Fitting a Nanobody to a Plant Oxidoreductase

A protein surface that mixes oily side chains with charged groups and exposed backbone poses a double problem. A binder must cover the nonpolar parts closely enough to exclude water, yet avoid burying polar atoms without a partner. The site considered here was such a surface, formed mainly by the loops and helices of an NADP-dependent oxidoreductase domain-containing protein from flowering plants. The binder was a nanobody, with three variable loops (CDR1, CDR2 and CDR3) on a conserved framework.

Target sequence: MMAVRNELQIPLVKLGNQGLEVSKLGFGCMILSGMYNSPLLDEDGIAVIKYAFSKGITFFHTSDVYGPHTNEILLGKALKQLPREKIQIATKFGIEKVEFPHMQVNGSPKYVRSCCEASLKHLDVQYIDLYYQHRVDTKVPIEETVGELKKLEEEGKVKYIGLSDASLDTIRRAHAVHPVTALQMEWSLWSPEIEDEIIPLCRELGIGIVPYSPLGRGFLVGKGAVENLAANSVLVHISPVFCVIHL

Starting nanobody: QVQLQESGGGLVQAGSSLRLACAATGSTFGIARMGWYRQAPGKQRGMVAIILPLDMKVYADSVKGRFTISRDNAKNTVYLQMNSLKPEDTATYYCHAVQILGDPSLGLLENYWGQGTQVTVSS

Here is the predicted structure of the unmutated complex.
């Protein structure tokens, strides 16, 4: 008897209720771009992305702040060697500058558009499948930010929009302007309070949830982590459109 | 500060085996990626093997089938089992680790390198 068989097929699932289909396990590309002194060559990063795809992952996550920019560029190079139509790309905007521990956010419509145009160039693609606001800018009404995202969707530059780490009020207001397809959340923030508030809202609005984990579990399929979310998530059991993705 | 402790290098005959180990200590947020790189005199440092979350393993073509990377998650230690060693495998082998800093969604990474351990394979 073979000791171990790789029988796991990664199914395609609906993320939210807007028609987006993704692999149930996504790949967070963040760890592939090094800092300025990283030894990981483009060839090595591309090899990792191609390996993930060969294992059934079609959902790849990046952000304009990773690197910055170099992570999107790396993913773009890998996409040239892969069937674009079978891949769903998520990227993010809204963190204008990071000087740890501080960051500057910008949610203005003009900035949103310039970020989208830049990400399309970095990725070298005609469209982004899922475009997140990485961090909400409280100095800009979310309706204005999402209003520009709606225009970008109408122009065919993005297909679906998402929010990361947004409050209940922000999610509801954003969704009223244009359907929010996905919410990205840090796995370490999962608690009974979040389950009592965030999950019911996402179920009500048809929003998918993409959890991520900082300890490299951002693209892990942990039996306990994925199964616990699926088993304990009302959205997964009541709404088959909910997708559990680790980053 | 992350500290990388390498061990297991040495001088061996072609066809022999060696096992390298690299233990990581001092991590505040945990190590997200570890791997082995090597550098022969006059050459650039190149990837030998890396191990990613979900035990995804990527190898340089020159070592596939001969080298195996593995890890002990409880000890933040990676191993490189090197079988069927060839003179061409002679190099300084470096352990590499990546730690995520602060808010992981910001993509702030810090790289750490070991001091290197010499592997010499004689004909």
């Amino acid at each position: 008897m073979m000791a171990v068989r790789n029988e796991l097929q990664i199914p395609l699932v609906k993320l939210g209720n807007q028609g987006l289909e993704v692999s149930k396990l996504g790949f967070g590309c963040m760890i592939l771009s090094g800092m300025y002194n990283s030894p990981l060559l483009d060839e090595d990063g591309i090899a990792v992305i191609k390996y993930a795809f060969s294992k059934g992952i079609t959902f790849f996550h990046t952000s304009d702040v990773y690197g910055p920019h170099t992570n999107e560029i790396l993913l773009g190079k890998a996409l040239k060697q892969l069937p674009r139509e079978k891949i769903q790309i998520a990227t993010k905007f809204g963190i204008e500058k990071v000087e740890f521990p501080h960051m500057q956010v910008n949610g203005s419509p003009k900035y949103v558009r310039s970020c989208c145009e830049a990400s399309l160039k970095h990725l070298d693609v005609q469209y982004i499948d899922l475009y997140y606001q990485h961090r909400v800018d409280t100095k800009v009404p979310i309706e204005e930010t999402v209003g520009e995202l709606k225009k970008l969707e109408e122009e065919g530059k993005v297909k679906y929009i998402g929010l990361s780490d947004a409050s209940l009020d922000t999610i509801r207001r954003a969704h009223a302007v244009h359907p929010v397809t996905a919410l990205q959340m840090e796995w370490s923030l999962w608690s009974p309070e979040i389950e009592d508030e965030i999950i019911p809202l996402c179920r009500e609005l048809g929003i998918g949830i993409v959890p991520y984990s900082p300890l490299g579990r951002g693209f892990l399929v942990g039996k306990g982590a994925v199964e616990n979310l699926a088993a304990n998530s009302v959205l997964v059991h009541i709404s088959p459109v909910f997708c559990v993705i680790h980053l | 500060q992350v500290q990388l402790q390498e061990s297991g290098g040495g001088l061996v005959q072609a066809g022999s085996s060696l096992r390298l180990a690299c233990a990581a200590t001092g991590s505040t947020f945990g190590i997200a990626r570890m791997g082995w790189y090597r550098q022969a005199p006059g050459k650039q440092r190149g990837m030998v093997a890396i191990i990613l979350p979900l035990d995804m393993k990527v190898y340089a073509d020159s070592v596939k089938g001969r080298f195996t990377i593995s890890r002990d998650n409880a000890k933040n230690t990676v191993y490189l089992q090197m079988n069927s060693l060839k003179p061409e495998d002679t190099a300084t082998y470096y352990c590499h680790a990546v730690q995520i800093l602060g808010d992981p969604s910001l993509g702030l990474l810090e790289n750490y390198w070991g001091q290197g351990t010499q592997v010499t394979v004689s004909s």

All structures and outcomes below were predicted by computer, and none was confirmed by experiment. Residues are numbered sequentially along each chain, without an antibody numbering scheme.

In the starting model, the nanobody's CDR2 lay against a nonpolar stretch that included target V48, Y51 and A52. CDR1 touched target I31 and L40, while CDR3 reached from target P39 to R135, with which nanobody D103 formed a salt bridge. Each step was compared with the baseline, the best design up to that point, and its replacements were kept only if it was computed to be favorable.

The first step, S105G in CDR3, was computed to be neutral. The serine had formed a hydrogen bond with target R135 and rested against Y212, while its backbone bonded to H134. Glycine kept only the backbone bond. The side-chain interactions apparently contributed little on balance, perhaps because a hydroxyl group gives up good bonds to water in order to make them with a protein. Serine stayed in the baseline.

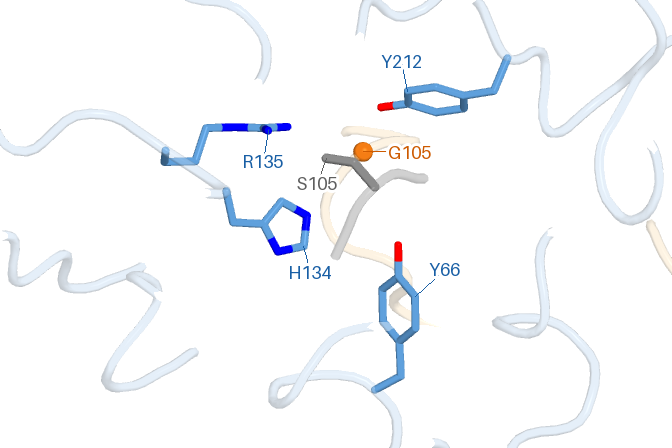
S105G near target Y66, H134, R135 and Y212, with the old side chain in gray, the new one in orange and target residues in blue. Here and below, any dashes link polar atoms that lie close in one sampled model; the discussion ignores those that don't recur across predictions.

Next door, P104A also made no appreciable computed difference. The proline ring had touched target P214, and the methyl group of alanine reached the same residue. A small nonpolar group therefore seemed sufficient here, even without the backbone rigidity of proline. The baseline was unchanged.

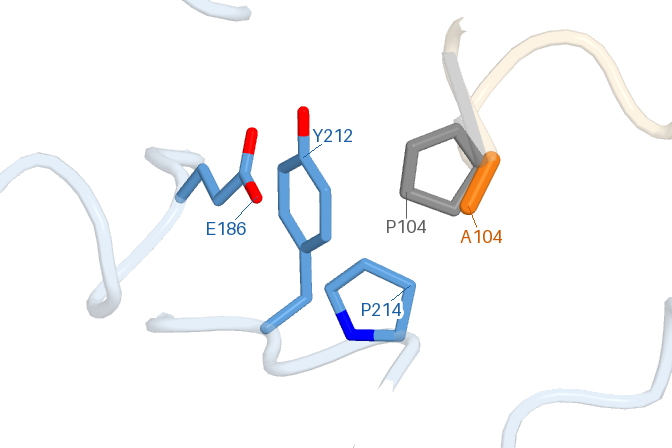
P104A with target E186, Y212 and P214.

Shortening another CDR3 residue, I100V, was computed to be neither favorable nor unfavorable. Isoleucine had lain against target M30 and P214, whereas valine, one carbon smaller, only grazed M30. Framework Y37 also lost contact with target P39. These losses carried no evident cost, which suggested that the outcome depended little on them. Isoleucine was retained.

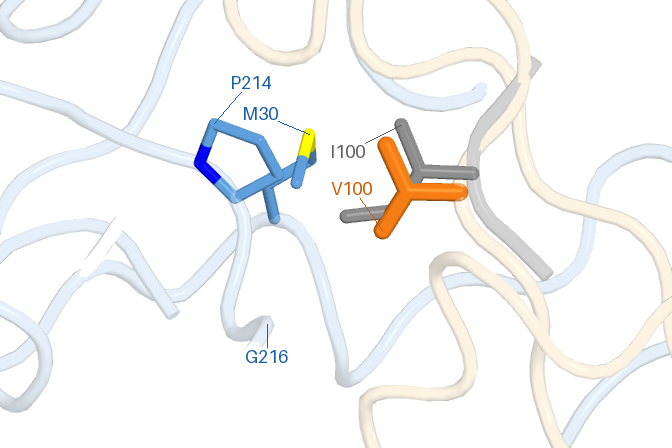
I100V with target M30, P214 and G216.

The replacement G30N, in CDR1, was computed to be favorable. Glycine had been only just in reach of target L215, and asparagine was similarly marginal against R217 and G218. The nanobody shifted on the target, and its Y37 left target P39. Such faint contacts did not explain the gain. Since asparagine allows fewer backbone conformations than glycine, it may have acted through the shape of the loop. N30 entered the baseline.

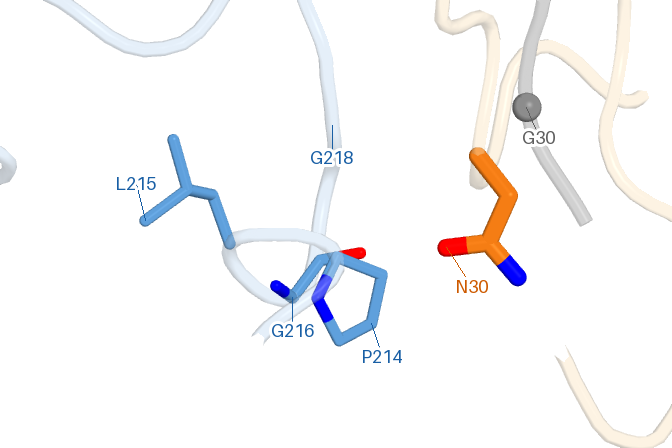
G30N with target P214, L215, G216 and G218.

In CDR2, M56W was computed to be favorable. Methionine had contacted target Y51 and A52. Tryptophan kept both and extended to K55, I57 and V241, although nanobody R33 lost its contact with target L40. The broad indole ring probably covered more of this largely nonpolar patch than a slender methionine could. Even a lysine such as target K55 can contribute to such a patch, because its charge sits at the end of a hydrocarbon stem. W56 was carried forward.

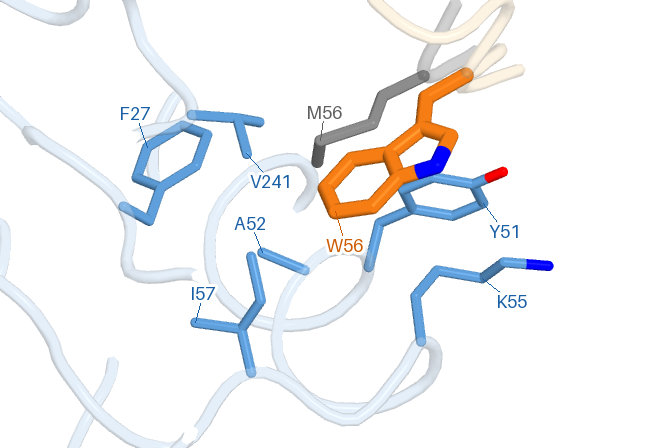
M56W with target F27, Y51, A52, K55, I57 and V241.

The next step, N111D in CDR3, was computed to be unfavorable. Asparagine had lightly brushed target N37, S38 and L40, and aspartate brushed only N37 and S38. Elsewhere, nanobody V58 lost target A47, and nanobody L108 lost M35 and Y36. The two side chains have nearly the same shape, and neither was firmly engaged, so the penalty may have come from loosened packing elsewhere in this particular design. The baseline kept asparagine.

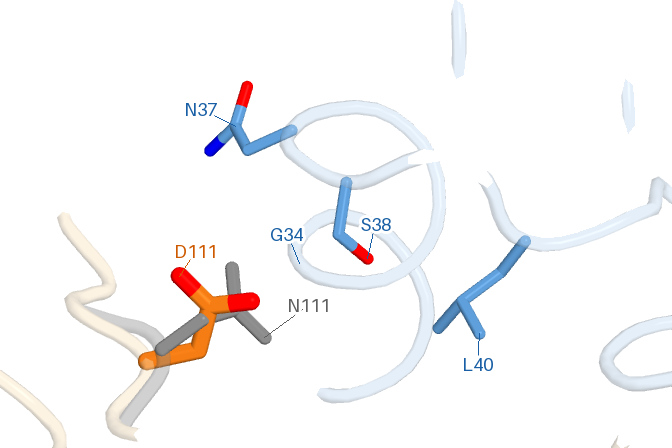
N111D with target G34, N37, S38 and L40.

Trimming CDR3 with L109A had a neutral computed effect. Leucine had touched target M30, I31 and G34, while alanine touched M35 instead, and the nanobody settled into a different position. Its M34 gained target L220, as its L54 lost V226 and its L108 lost M35. The rearrangement may have compensated for the missing leucine, so this result did not show that the original contacts were worthless. Leucine remained.

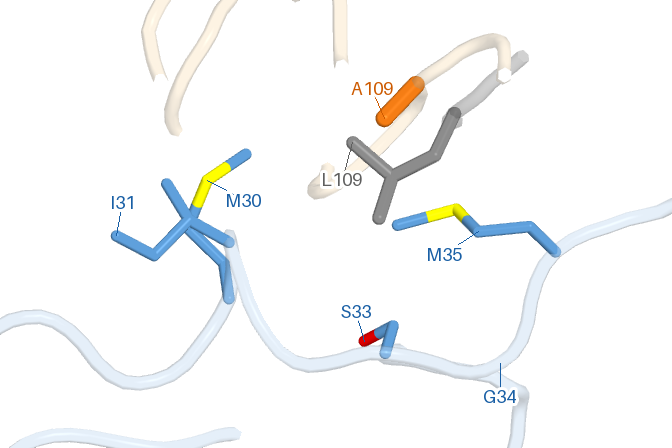
L109A with target M30, I31, S33, G34 and M35.

The CDR1 replacement A32F was computed to be strongly unfavorable. Alanine had sat against target I31, and the much larger phenylalanine found no additional partner. The nanobody moved, breaking the contacts of its L54 with target V226, its P104 with Y212 and its L108 with M35. The likely cause was a lack of room, with the ring displacing the binder at the expense of both other loops. Alanine was kept.

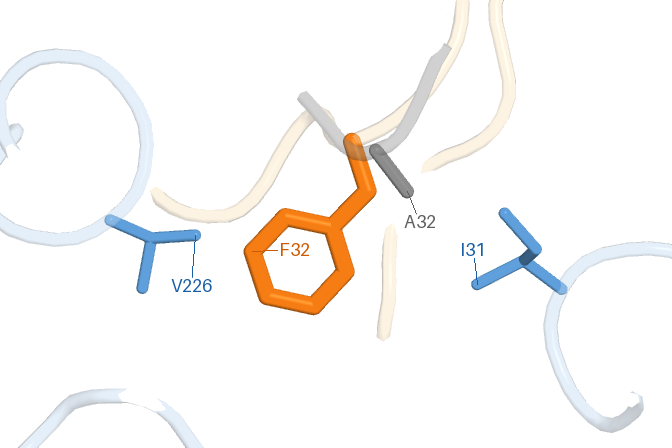
A32F with target I31 and V226.

Two CDR1 replacements made together, F29L/R33M, were computed to be favorable. At position 29, leucine made firmer contact with target R217 than phenylalanine had. At position 33, arginine had touched target I31 and hydrogen-bonded to its backbone. Methionine gave up that bond but touched both I31 and L40. Nanobody R71, N76 and V98 gained contacts with target L220, F219 and I31, respectively, while V58 lost A47.

An uncharged, flexible side chain plausibly suited the space between an isoleucine and a leucine better than arginine, whose charge is costly to remove from water. Neither replacement was tested alone, however, so the credit could not be divided. Both joined the baseline.

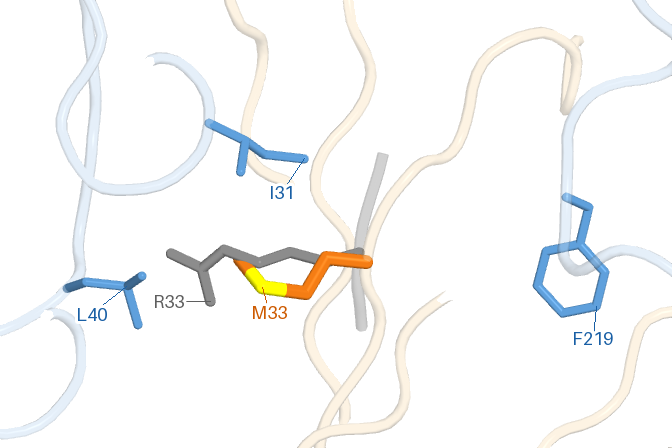
R33M with target I31, L40 and F219.

For K57G in CDR2, the computed outcome was essentially unchanged. Lysine and glycine each made only glancing contact with target Y51. Nanobody V58 regained target A47, while L29 lost R217 and W56 lost F27. The lysine side chain appeared to do little at the interface, but removing it offered no advantage, and it stayed.

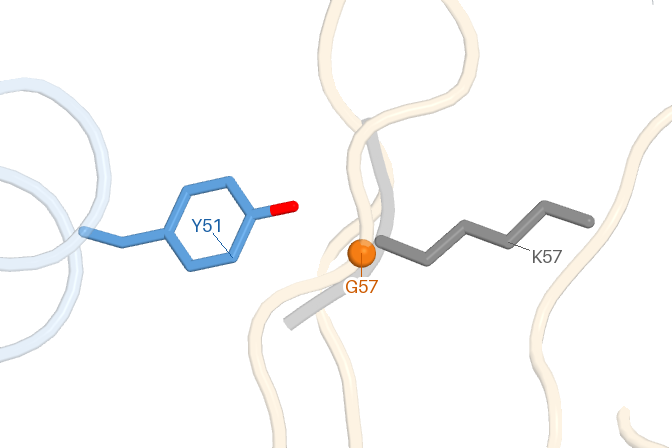
K57G with target Y51.

N111D was then tried on the current baseline, where it was computed to be favorable. Asparagine now touched target P39 and formed a hydrogen bond with the backbone of N37. Aspartate kept the P39 contact and lost the bond. Nanobody I50, V58 and L106 gained contacts with target L40, A47 and M35, respectively, while nanobody M34 and N76 lost F219.

The aspartate formed no salt bridge, and its own contacts did not account for the improvement. In both tests of this replacement, the outcome may have reflected packing elsewhere. Because the two baselines differed only by F29L/R33M, the reversal showed that a replacement rejected in one sequence could be favored in a close relative. D111 was adopted.

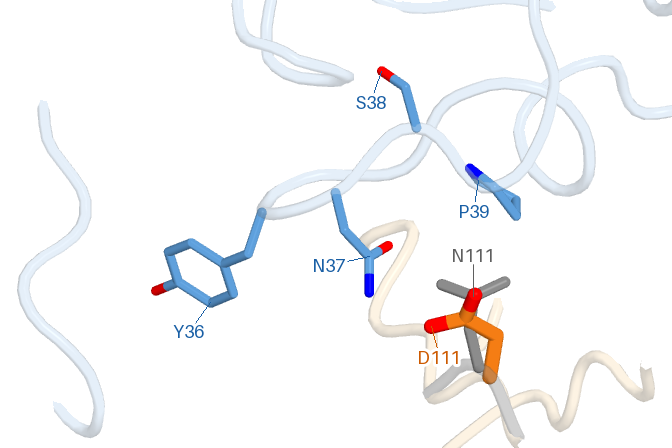
N111D with target Y36, N37, S38 and P39.

At the same position, D111F was computed to be unfavorable. Phenylalanine touched target S38 in place of P39. Nanobody M33 lost both I31 and L40 of the target, and nanobody I50 also lost L40. The bulky ring seemed to disturb the nonpolar cluster around L40 while gaining only a small polar neighbor. Aspartate remained in the baseline.

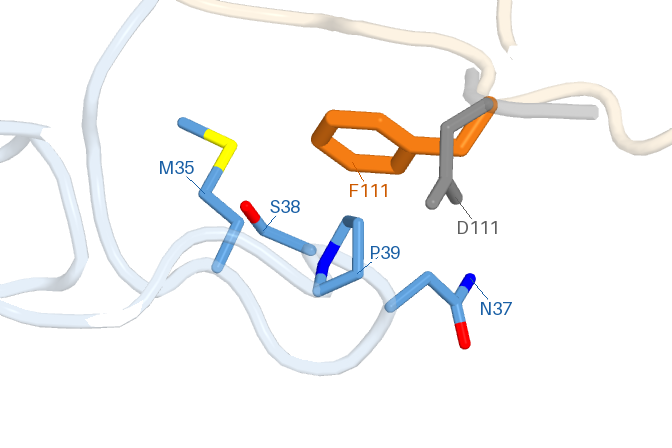
D111F with target M35, N37, S38 and P39.

The pair I50F/P104Y, spanning CDR2 and CDR3, was computed to be unfavorable. Phenylalanine at position 50 touched target L40, just as isoleucine had. Proline at position 104 had by now been lying against target Y212, S213 and P214, and tyrosine exchanged S213 for M30 and S239. Meanwhile, nanobody V58 lost target A47, and the backbone of nanobody L109 lost its hydrogen bond to target N37. Either ring, or both, may have strained the surrounding fit. Neither was kept.

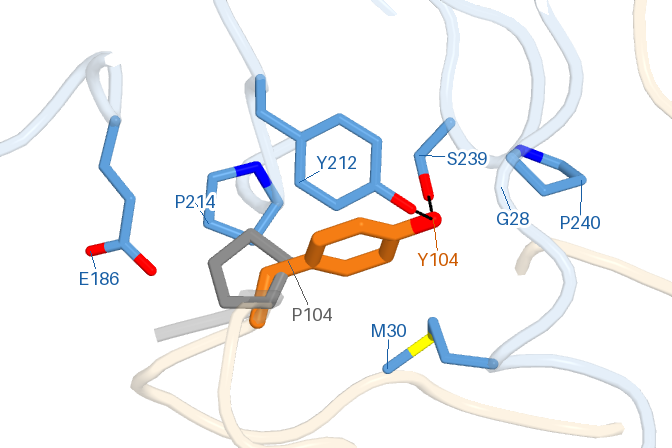
P104Y with target G28, M30, E186, Y212, P214, S239 and P240.

With I50W/D111V, the computed effect was strongly unfavorable. Tryptophan reached beyond target L40 to D44 and V48, but valine at position 111 lost P39 and found no stable partner. The nanobody shifted, and although its M34 gained target F219, its M33, L52 and V58 lost L40, P240 and A47, respectively. The wider reach of tryptophan may have come at the price of wedging the surfaces apart, though its effect could not be separated from that of valine. The baseline stood.

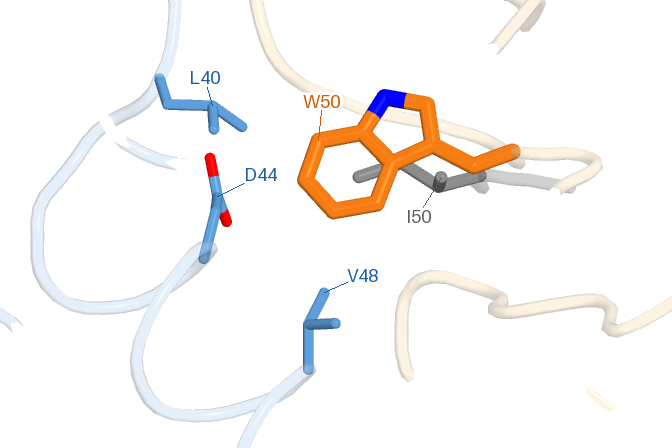
I50W with target L40, D44 and V48.

The combination V58G/D111F was computed to be strongly unfavorable as well. In CDR2, valine had rested against target A47, V48 and Y51, and glycine made no lasting contact. Phenylalanine at position 111 moved from target P39 to N37 and S38. The binder again shifted, gaining the contact of its M34 with target F219 but losing those of M33 and I50 with L40 and of L52 with P240. Since D111F alone had been less damaging on the same baseline, removing the valine probably added to the penalty by leaving a nonpolar helical surface uncovered. Both replacements were discarded.

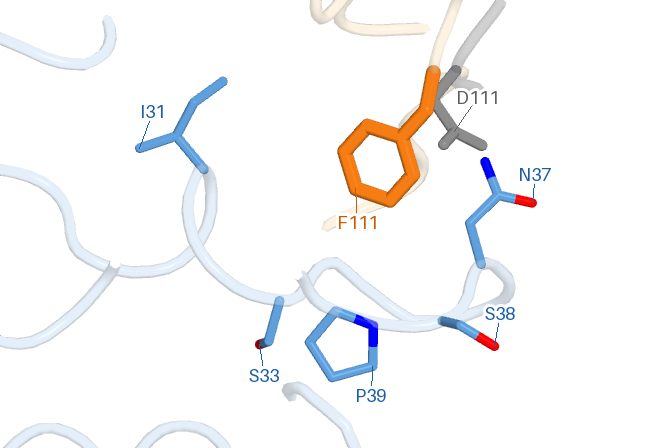
D111F with target I31, S33, N37, S38 and P39.

The best design overall thus carried F29L/G30N/R33M/M56W/N111D. It was computed to be far more favorable than the starting nanobody, and its interface was predicted with confidence.

Final nanobody: QVQLQESGGGLVQAGSSLRLACAATGSTLNIAMMGWYRQAPGKQRGMVAIILPLDWKVYADSVKGRFTISRDNAKNTVYLQMNSLKPEDTATYYCHAVQILGDPSLGLLEDYWGQGTQVTVSS

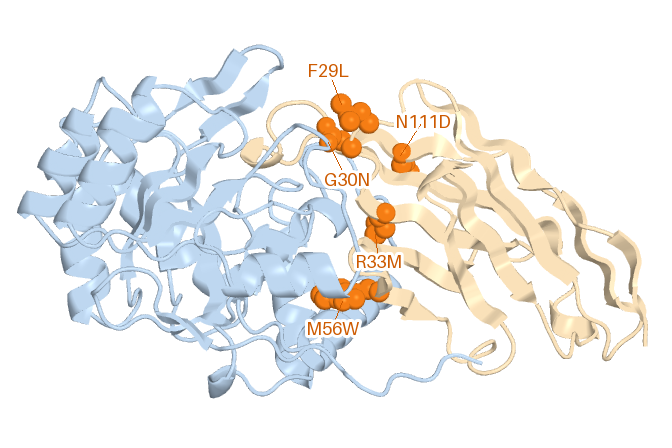
The whole final complex, with the target in pale blue, the nanobody in pale orange and the side chains that differ from the start as orange spheres.

For this target, the predictions favored nonpolar coverage matched to the available space. The clearest case was a large aromatic side chain at nanobody position 56, spread across target F27, Y51, A52, K55, I57 and V241, with valine at position 58 covering A47, V48 and Y51. Around target I31 and L40, the preferred design used methionine at 33 and isoleucine at 50, together with leucine at 29 and asparagine at 30 nearby in CDR1. In CDR3, I100 and L109 met target M30 and I31, and L106 and L108 met M35. The salt bridge from D103 to target R135 was present in both the starting and final models, although its importance was never tested. Aspartate at 111, beside target P39, was preferred only once F29L/R33M was in place.

Smaller side chains were tolerated one at a time at nanobody positions 57, 100, 104, 105 and 109, but brought no predicted gain. The predictions argued against phenylalanine at 32 or 111 and, less directly because these came in pairs, against aromatic rings at 50 or 104, valine at 111 and glycine at 58. They favored added bulk where it reached new nonpolar surface while leaving the rest of the interface largely in place.